A minibinder against a Mut7-C RNAse domain-containing protein

The starting design was a 64-residue minibinder directed at a Mut7-C RNAse domain-containing protein from Syntrophobacteraceae. All structures and binding effects here were computed rather than measured, and the predictions may be mistaken.

Target sequence: MSERPSPEKRFVVDIMLGKVAKWLRILGFDARCLRVDSSAQVTRFREEGRIIVTRRRQWCGSTGVFCLTSNDPSEQLKELIAAVPIRLEELRPLRRCILCNLDLEVLPRDRVFGRVPDFVFETNECFHHCPGCGRIYWPGTHLVRMVERMRRELNWSG

Starting design: MIKYYFESKDGEYIVEIEDEDLLDYFSAVRIYEKKGDDNVYYFEFIFLDDDGDIYDELIKATKQ

Backbone model:
Amino acid sequence: MSERPSPEKRFVVDIMLGKVAKWLRILGFDARCLRVDSSAQVTRFREEGRIIVTRRRQWCGSTGVFCLTSNDPSEQLKELIAAVPIRLEELRPLRRCILCNLDLEVLPRDRVFGRVPDFVFETNECFHHCPGCGRIYWPGTHLVRMVERMRRELNWSG
Amino acid sequence: MIKYYFESKDGEYIVEIEDEDLLDYFSAVRIYEKKGDDNVYYFEFIFLDDDGDIYDELIKATKQ
């Protein structure tokens, strides 16, 4: 009865949608953010198995490309969630570096002491770190609230 | 005012956060030594604002 998990969805997000890219990383998805301005790039990213997200009309209608129509980032994320689709059970908050787009690794508390503010260390039990930039992540109050707001406001059937 | 201490190779440093409300917005940090200037340290925080914008906040450490 055990099932293999579905392959993790991975994205290439055109640079005009940078806020959406960072939000996808907060939700745990591999989301590269770069200018998408040639058909060779589109072909290469599709062959890599990446979902391409853009507002550039010239790529609309291409297989594997999702074109977002709204100018508002919250509405852009809503469009993307519905169109891919992105399912609630696929979310992995605090698993992706917001800035480097690398997988975060669990960091034991005994390796955290002296590397974050004392208040943060004393009020959190779980930490992750980015192996690329060295940042230590924790479930900050505002980040937790933002993820919960996304769950409530984005009309996921779940 | 929140004071935060850390030890470096040349002594003890302090970071002061004047506005306690800012702590709710921070979700990641690293201690950063400024390239080219020995013994100049920052806490570099990831700041998430109410609109979901994300940027770096640098707070310089002061030697004790």

The binder's third strand paired with the target through backbone hydrogen bonds, S27 to target W138 and V29 to target I136. On one side, binder Y4, F43 and F45 lay against target P117. On the other, binder L48 met target L143 and M146, while I54 reached target K22, I26 and I98. Below, residues numbered above 64 are the target's, and the rest are the binder's unless stated. Each round modified the incumbent, the best design up to that point.

Round 1. The call for Y4->E with D49->L was that predicted binding fell sharply. Y4 had rested on target P117 and D118, and the backbone of D49 had hydrogen-bonded to H142. The variant could not be placed reliably, so its contacts were unknown. A glutamate near D118 may have been repelled, but either replacement could have been responsible.

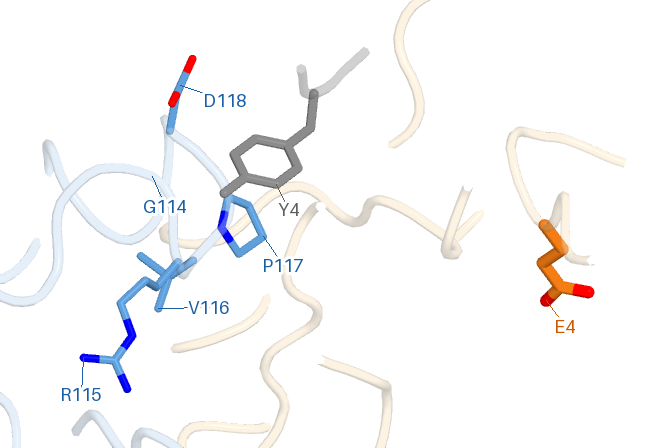
Y4->E near target P117 and D118, with the variant laid onto the earlier pose; in the close-ups, old side chains are gray, new ones orange and target residues blue. Only one of the repeated predictions is pictured each time, with dashes for its possible hydrogen bonds; the description keeps to bonds found in a majority of the models.

Round 2. The modeled complex suggested that D24->E with S27->F tightened binding. E24 kept the backbone bond to target H142, and its longer side chain formed a salt bridge with R145. F27 preserved the strand pairing with W138 and extended serine's contact with L143 to I98 and Y137, although I46 left Y137. Both the charge pair and the fuller hydrophobic packing plausibly helped. This became the incumbent.

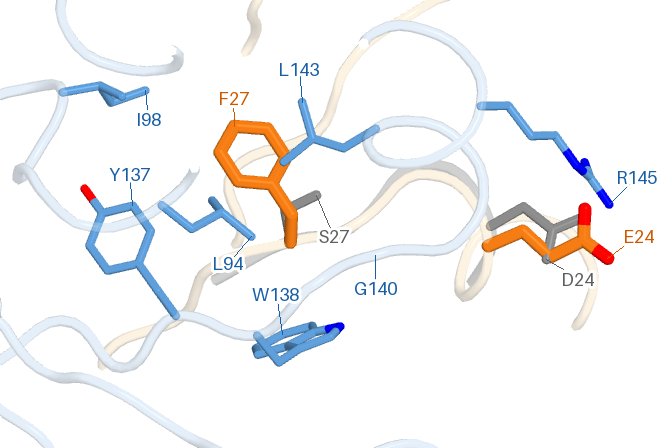
S27->F and D24->E with target I98, Y137, W138, L143 and R145.

Round 3. L23->F with F27->I was expected to lower affinity. F23 traded leucine's contact with target P117 for F119, V120, T123, W138 and T141. I27 still met I98 and L143 but missed Y137, and the neighboring F26 no longer lay against W138. The wider reach at position 23 apparently did not offset the lost aromatic packing, and the pair was dropped.

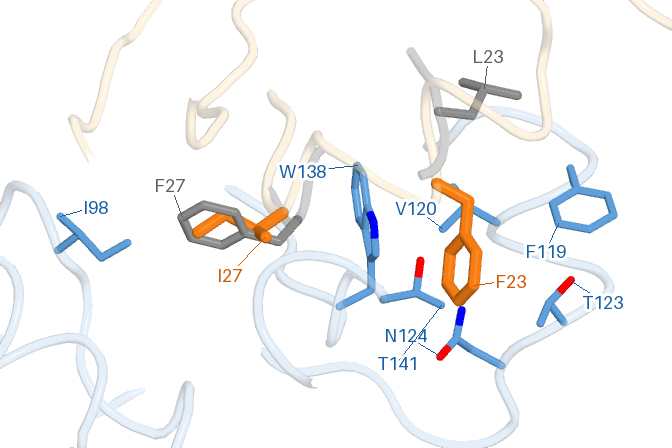
F27->I and L23->F with target I98, F119, V120, W138 and T141.

Round 4. The variant carrying F26->R and R30->Q was predicted to be a much weaker binder than the incumbent. F26 had lain against target W138 and hydrogen-bonded to it through the backbone, while R30 had run alongside R135. No dependable pose emerged. Putting a charge in place of a ring beside tryptophan was a plausible cost, though inseparable from the glutamine's effect.

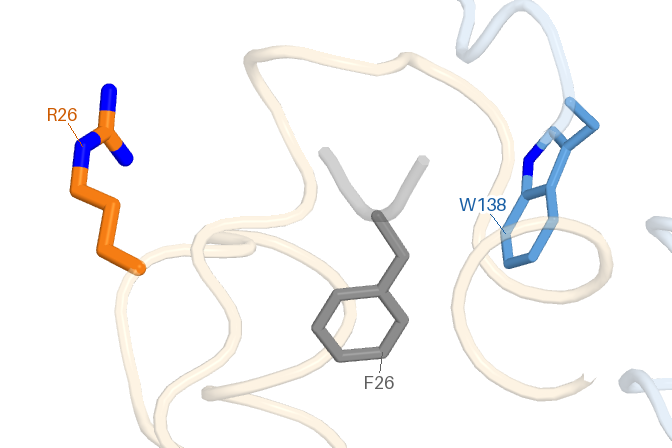
F26->R beside target W138, with the variant laid onto the earlier pose.

Round 5. For F26->W with L48->A, the predicted call was a steep drop in binding. L48 had filled a patch formed by target W23, H142, L143 and M146, which alanine would leave largely uncovered. Tryptophan may also have been too bulky for the place F26 held against W138. With the variant's position again uncertain, both explanations remained conjecture.

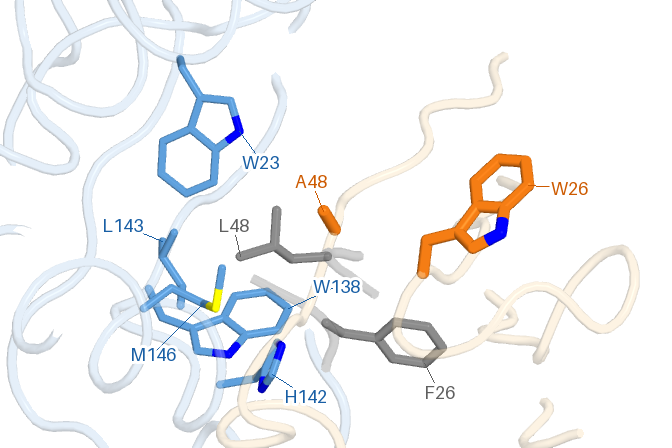
L48->A and F26->W with target W23, W138, H142, L143 and M146, the variant laid onto the earlier pose.

Round 6. Modeling suggested that E7->R with S8->T strengthened binding. Neither original residue had held a steady contact. R7 formed salt bridges with target D118 and E122, made a backbone hydrogen bond to D118 and lay against F113, whereas T8 only grazed F113 and G114. Y4 left P117, but Y5 gained a backbone bond to D118 and F6 settled onto R115 and V116. Turning a negative charge positive beside this acidic patch was the likelier cause. Both replacements were carried forward.

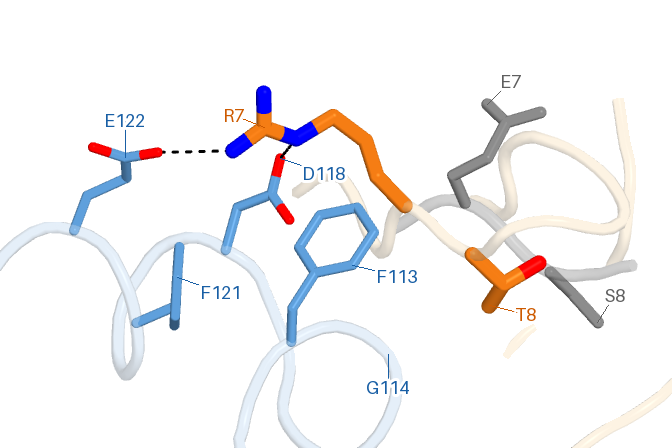
E7->R and S8->T with target F113, G114, D118 and E122, the old binder laid onto the new pose.

Round 7. F6->L with V29->A was expected to reduce affinity. F6 had covered the target loop from G114 to P117, but leucine reached only G114. A29 kept its backbone bond to I136 and its contact with W138, yet lost V116, and R7 lost its salt bridge to E122. Both smaller side chains withdrew from V116, which probably loosened the hold on this loop. The incumbent stood.

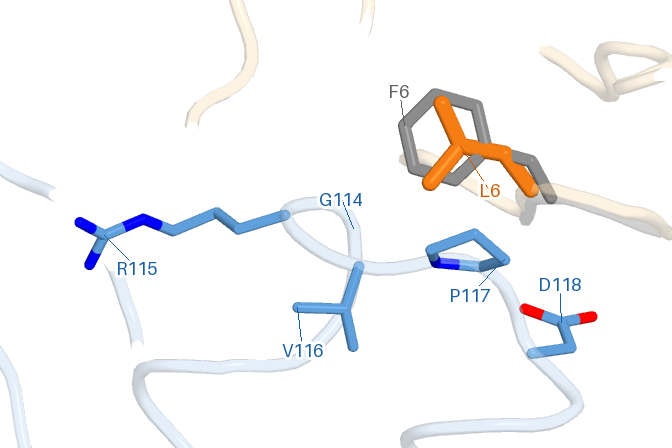
F6->L beside the target loop from G114 to D118.

Round 8. The variant with R30->K and L48->I was predicted to bind more strongly than the incumbent. R30 had placed its positive charge close to that of target R135. K30 still lay along R135, without that close approach of charges, and hydrogen-bonded to the backbone of C133. I48 retained target W23, L143 and M146 and added H142, while I46 gained I98. Less repulsion or a snugger fit could have explained the gain, although the starting arginine had also bonded to C133. This became the incumbent.

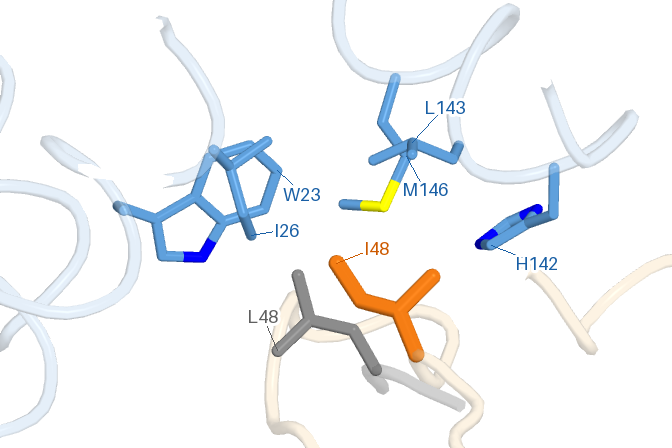
L48->I with target W23, I26, H142, L143 and M146.

Round 9. The call on Y25->H with F26->I was a decline in predicted binding. Histidine touched target H142 as tyrosine had. Isoleucine at 26 kept the contacts with W138 but lost F119, and farther away Y5 stopped resting on D118 and F6 left R115 and V116. The phenyl ring's ability to span two target aromatics seemed the more likely loss. Neither replacement was kept.

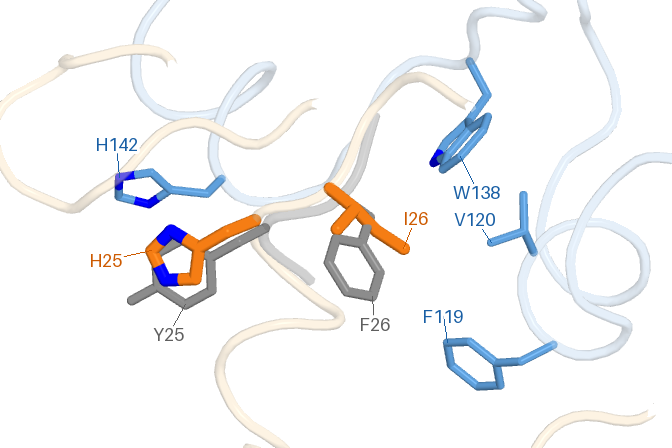
F26->I and Y25->H with target F119, V120, W138 and H142.

Round 10. The model indicated that K30->W with I54->A loosened binding. W30 lay on target G134 and R135 but gave up the hydrogen bond to C133. A54 retained only target K22, losing target I26 and I98. I46 also left I98 and I48 left L143, suggesting that packing had thinned across this hydrophobic flank. The pair was discarded.

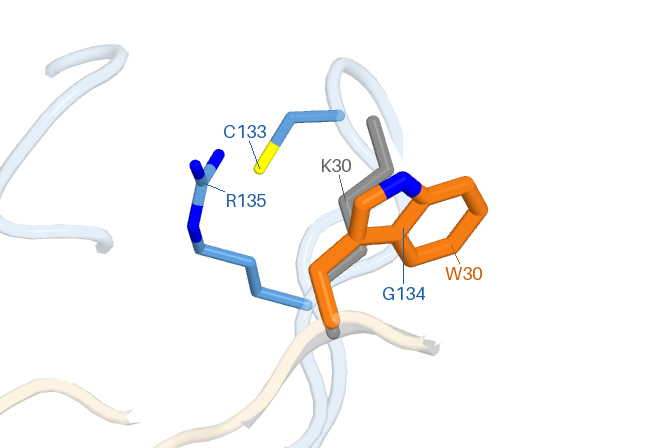
K30->W with target C133, G134 and R135.

Round 11. V29->A with D56->E was expected to cost a great deal of affinity. Alanine again preserved the strand pairing but lost target V116. D56 had no steady contact in the incumbent, and E56 merely brushed L99. Y5 and R7 stopped resting against D118, and F6 left R115. Valine may have helped seat the loop for the first strand, but the contacts did not clearly explain why the drop exceeded that of round 7.

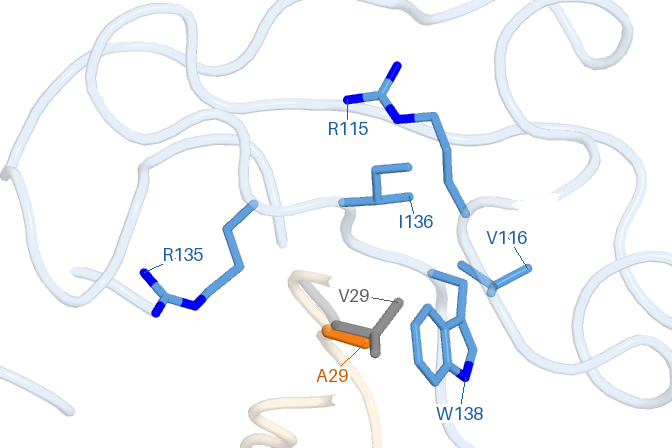
V29->A with target R115, V116, R135, I136 and W138.

Round 12. The F6->L and F26->I variant was predicted to be far weaker than the incumbent. This time leucine held target V116 and P117 but lost G114 and R115, while isoleucine again missed F119. Y5 lost its backbone bond to D118, and V15 left P117. Removing both rings probably undermined the grip on this stretch from both ends.

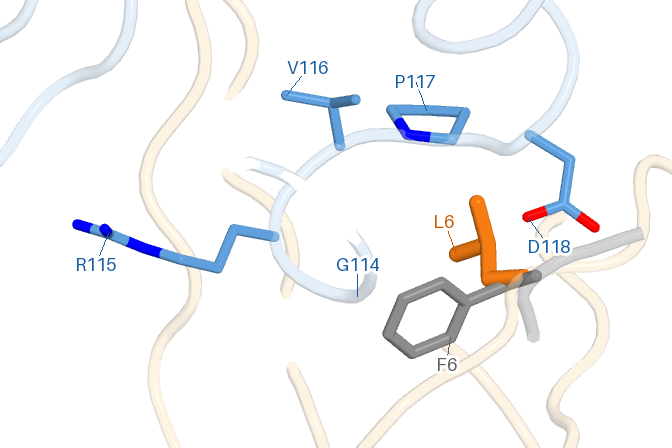
F6->L with target G114, R115, V116, P117 and D118.

Round 13. For A28->G with D49->N, the call was that predicted binding dropped steeply. N49 kept the backbone bond to target H142. A28 had rested on Y137, whereas glycine only skimmed I136 through W138. Although I46 picked up Y137, F26 lost its packing with F119 and W138. Glycine's flexibility may have unsettled the pairing strand, though the lost charge at 49 could also have mattered.

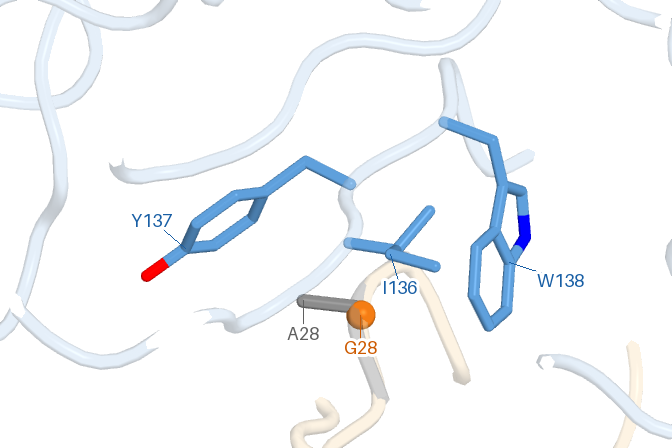
A28->G with target I136, Y137 and W138.

Round 14. The modeled complex suggested that F6->Q with F45->L greatly loosened binding. Q6 hydrogen-bonded to the target backbone at V116 and D118, and to the D118 side chain, but no longer covered G114 or R115. L45 held P117 and lost F119 and W138, and Y5 came away from D118. The new polar bonds seemed a poor exchange for two aromatic rings.

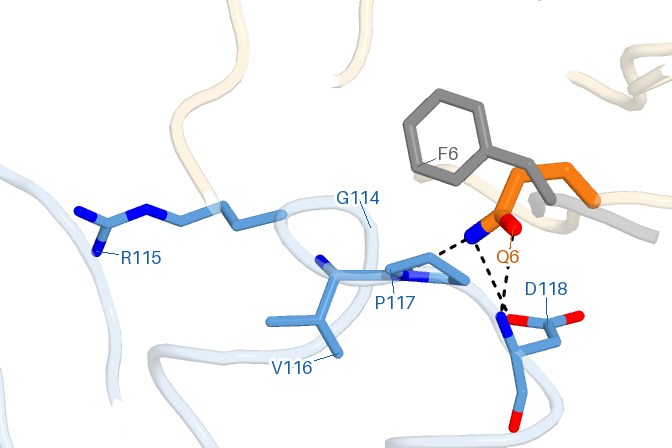
F6->Q along target residues G114 to D118.

Round 15. V29->Q with D50->E was expected to lower affinity substantially. Q29 kept valine's contacts with target V116, I136 and W138 and added a hydrogen bond to the R115 backbone. Position 50 remained marginal, near H142 and M146. Y4 shifted from F119 to P117, and Y5 lost its backbone bond to D118. The local contacts did not explain the loss; a longer, polar side chain at 29 may have disturbed the first strand's seating.

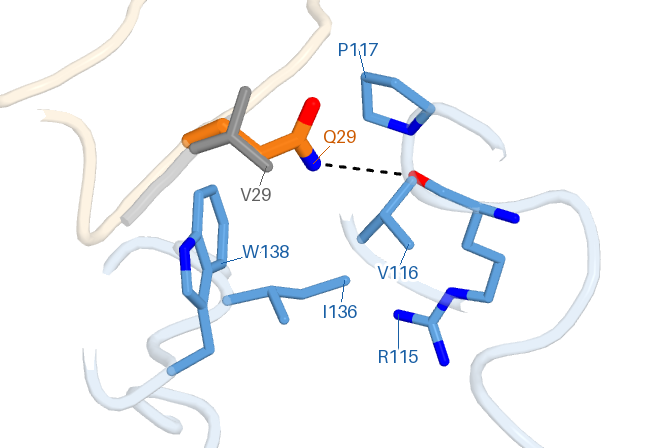
V29->Q with target R115, V116, P117, I136 and W138.

Round 16. The variant with F6->K and L23->F was predicted to be a much poorer binder. K6 made no steady contact, abandoning target G114 through P117, and R7 lost its hold on D118, including the salt bridge. F23 added V120 to leucine's contact with F119, apparently little compensation for a loosened first strand.

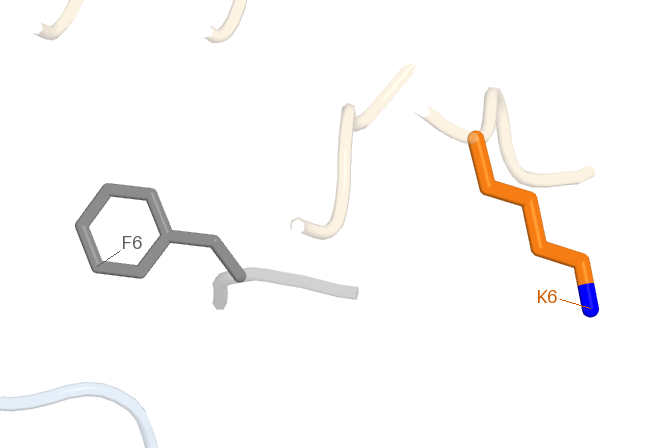
F6->K, with the old binder laid onto the new pose and no target residue close enough to be drawn.

The best design overall was the incumbent from round 8, carrying E7->R, S8->T, D24->E, S27->F, R30->K and L48->I. It was predicted to bind far better than the start, with a confidently modeled interface.

Final design: MIKYYFRTKDGEYIVEIEDEDLLEYFFAVKIYEKKGDDNVYYFEFIFIDDDGDIYDELIKATKQ

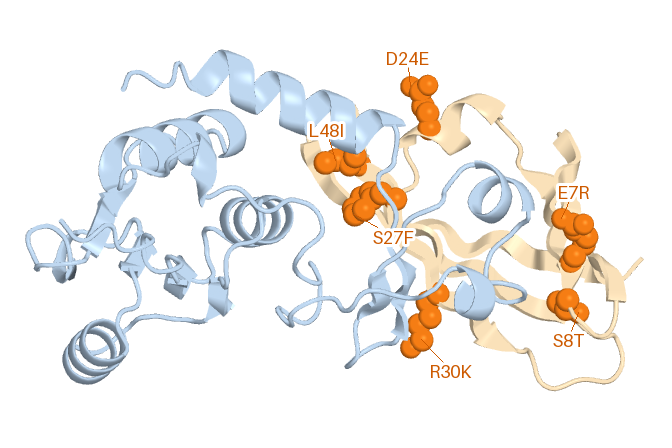
The whole final complex, with the target pale blue, the binder pale orange and side chains that differ from the start as orange spheres.

Because replacements came in pairs, preferences at single positions remained inferences. The predictions favored a binder strand paired with target I136 and W138, carrying phenylalanine at 27 against I98, Y137 and L143, alanine at 28 and valine at 29. They favored phenylalanine at 6 over the G114 to P117 loop, and at 26 and 45 against F119 and W138. On the other flank, isoleucines at 48 and 54 suited the hydrophobic surface around target W23, I26, I98 and M146. The favored polar partners were arginine at 7 for D118 and E122, glutamate at 24 for R145, and lysine at 30 for the C133 backbone.

The predictions argued against replacing those phenylalanines, shrinking hydrophobic side chains at 29, 48 or 54, or putting glycine in the pairing strand. Extra contacts from phenylalanine at 23 or glutamine at 6 or 29 never came with a predicted gain. Many variants with weaker predicted binding had lost contact between the binder's first strand and target D118, making that anchor worth preserving.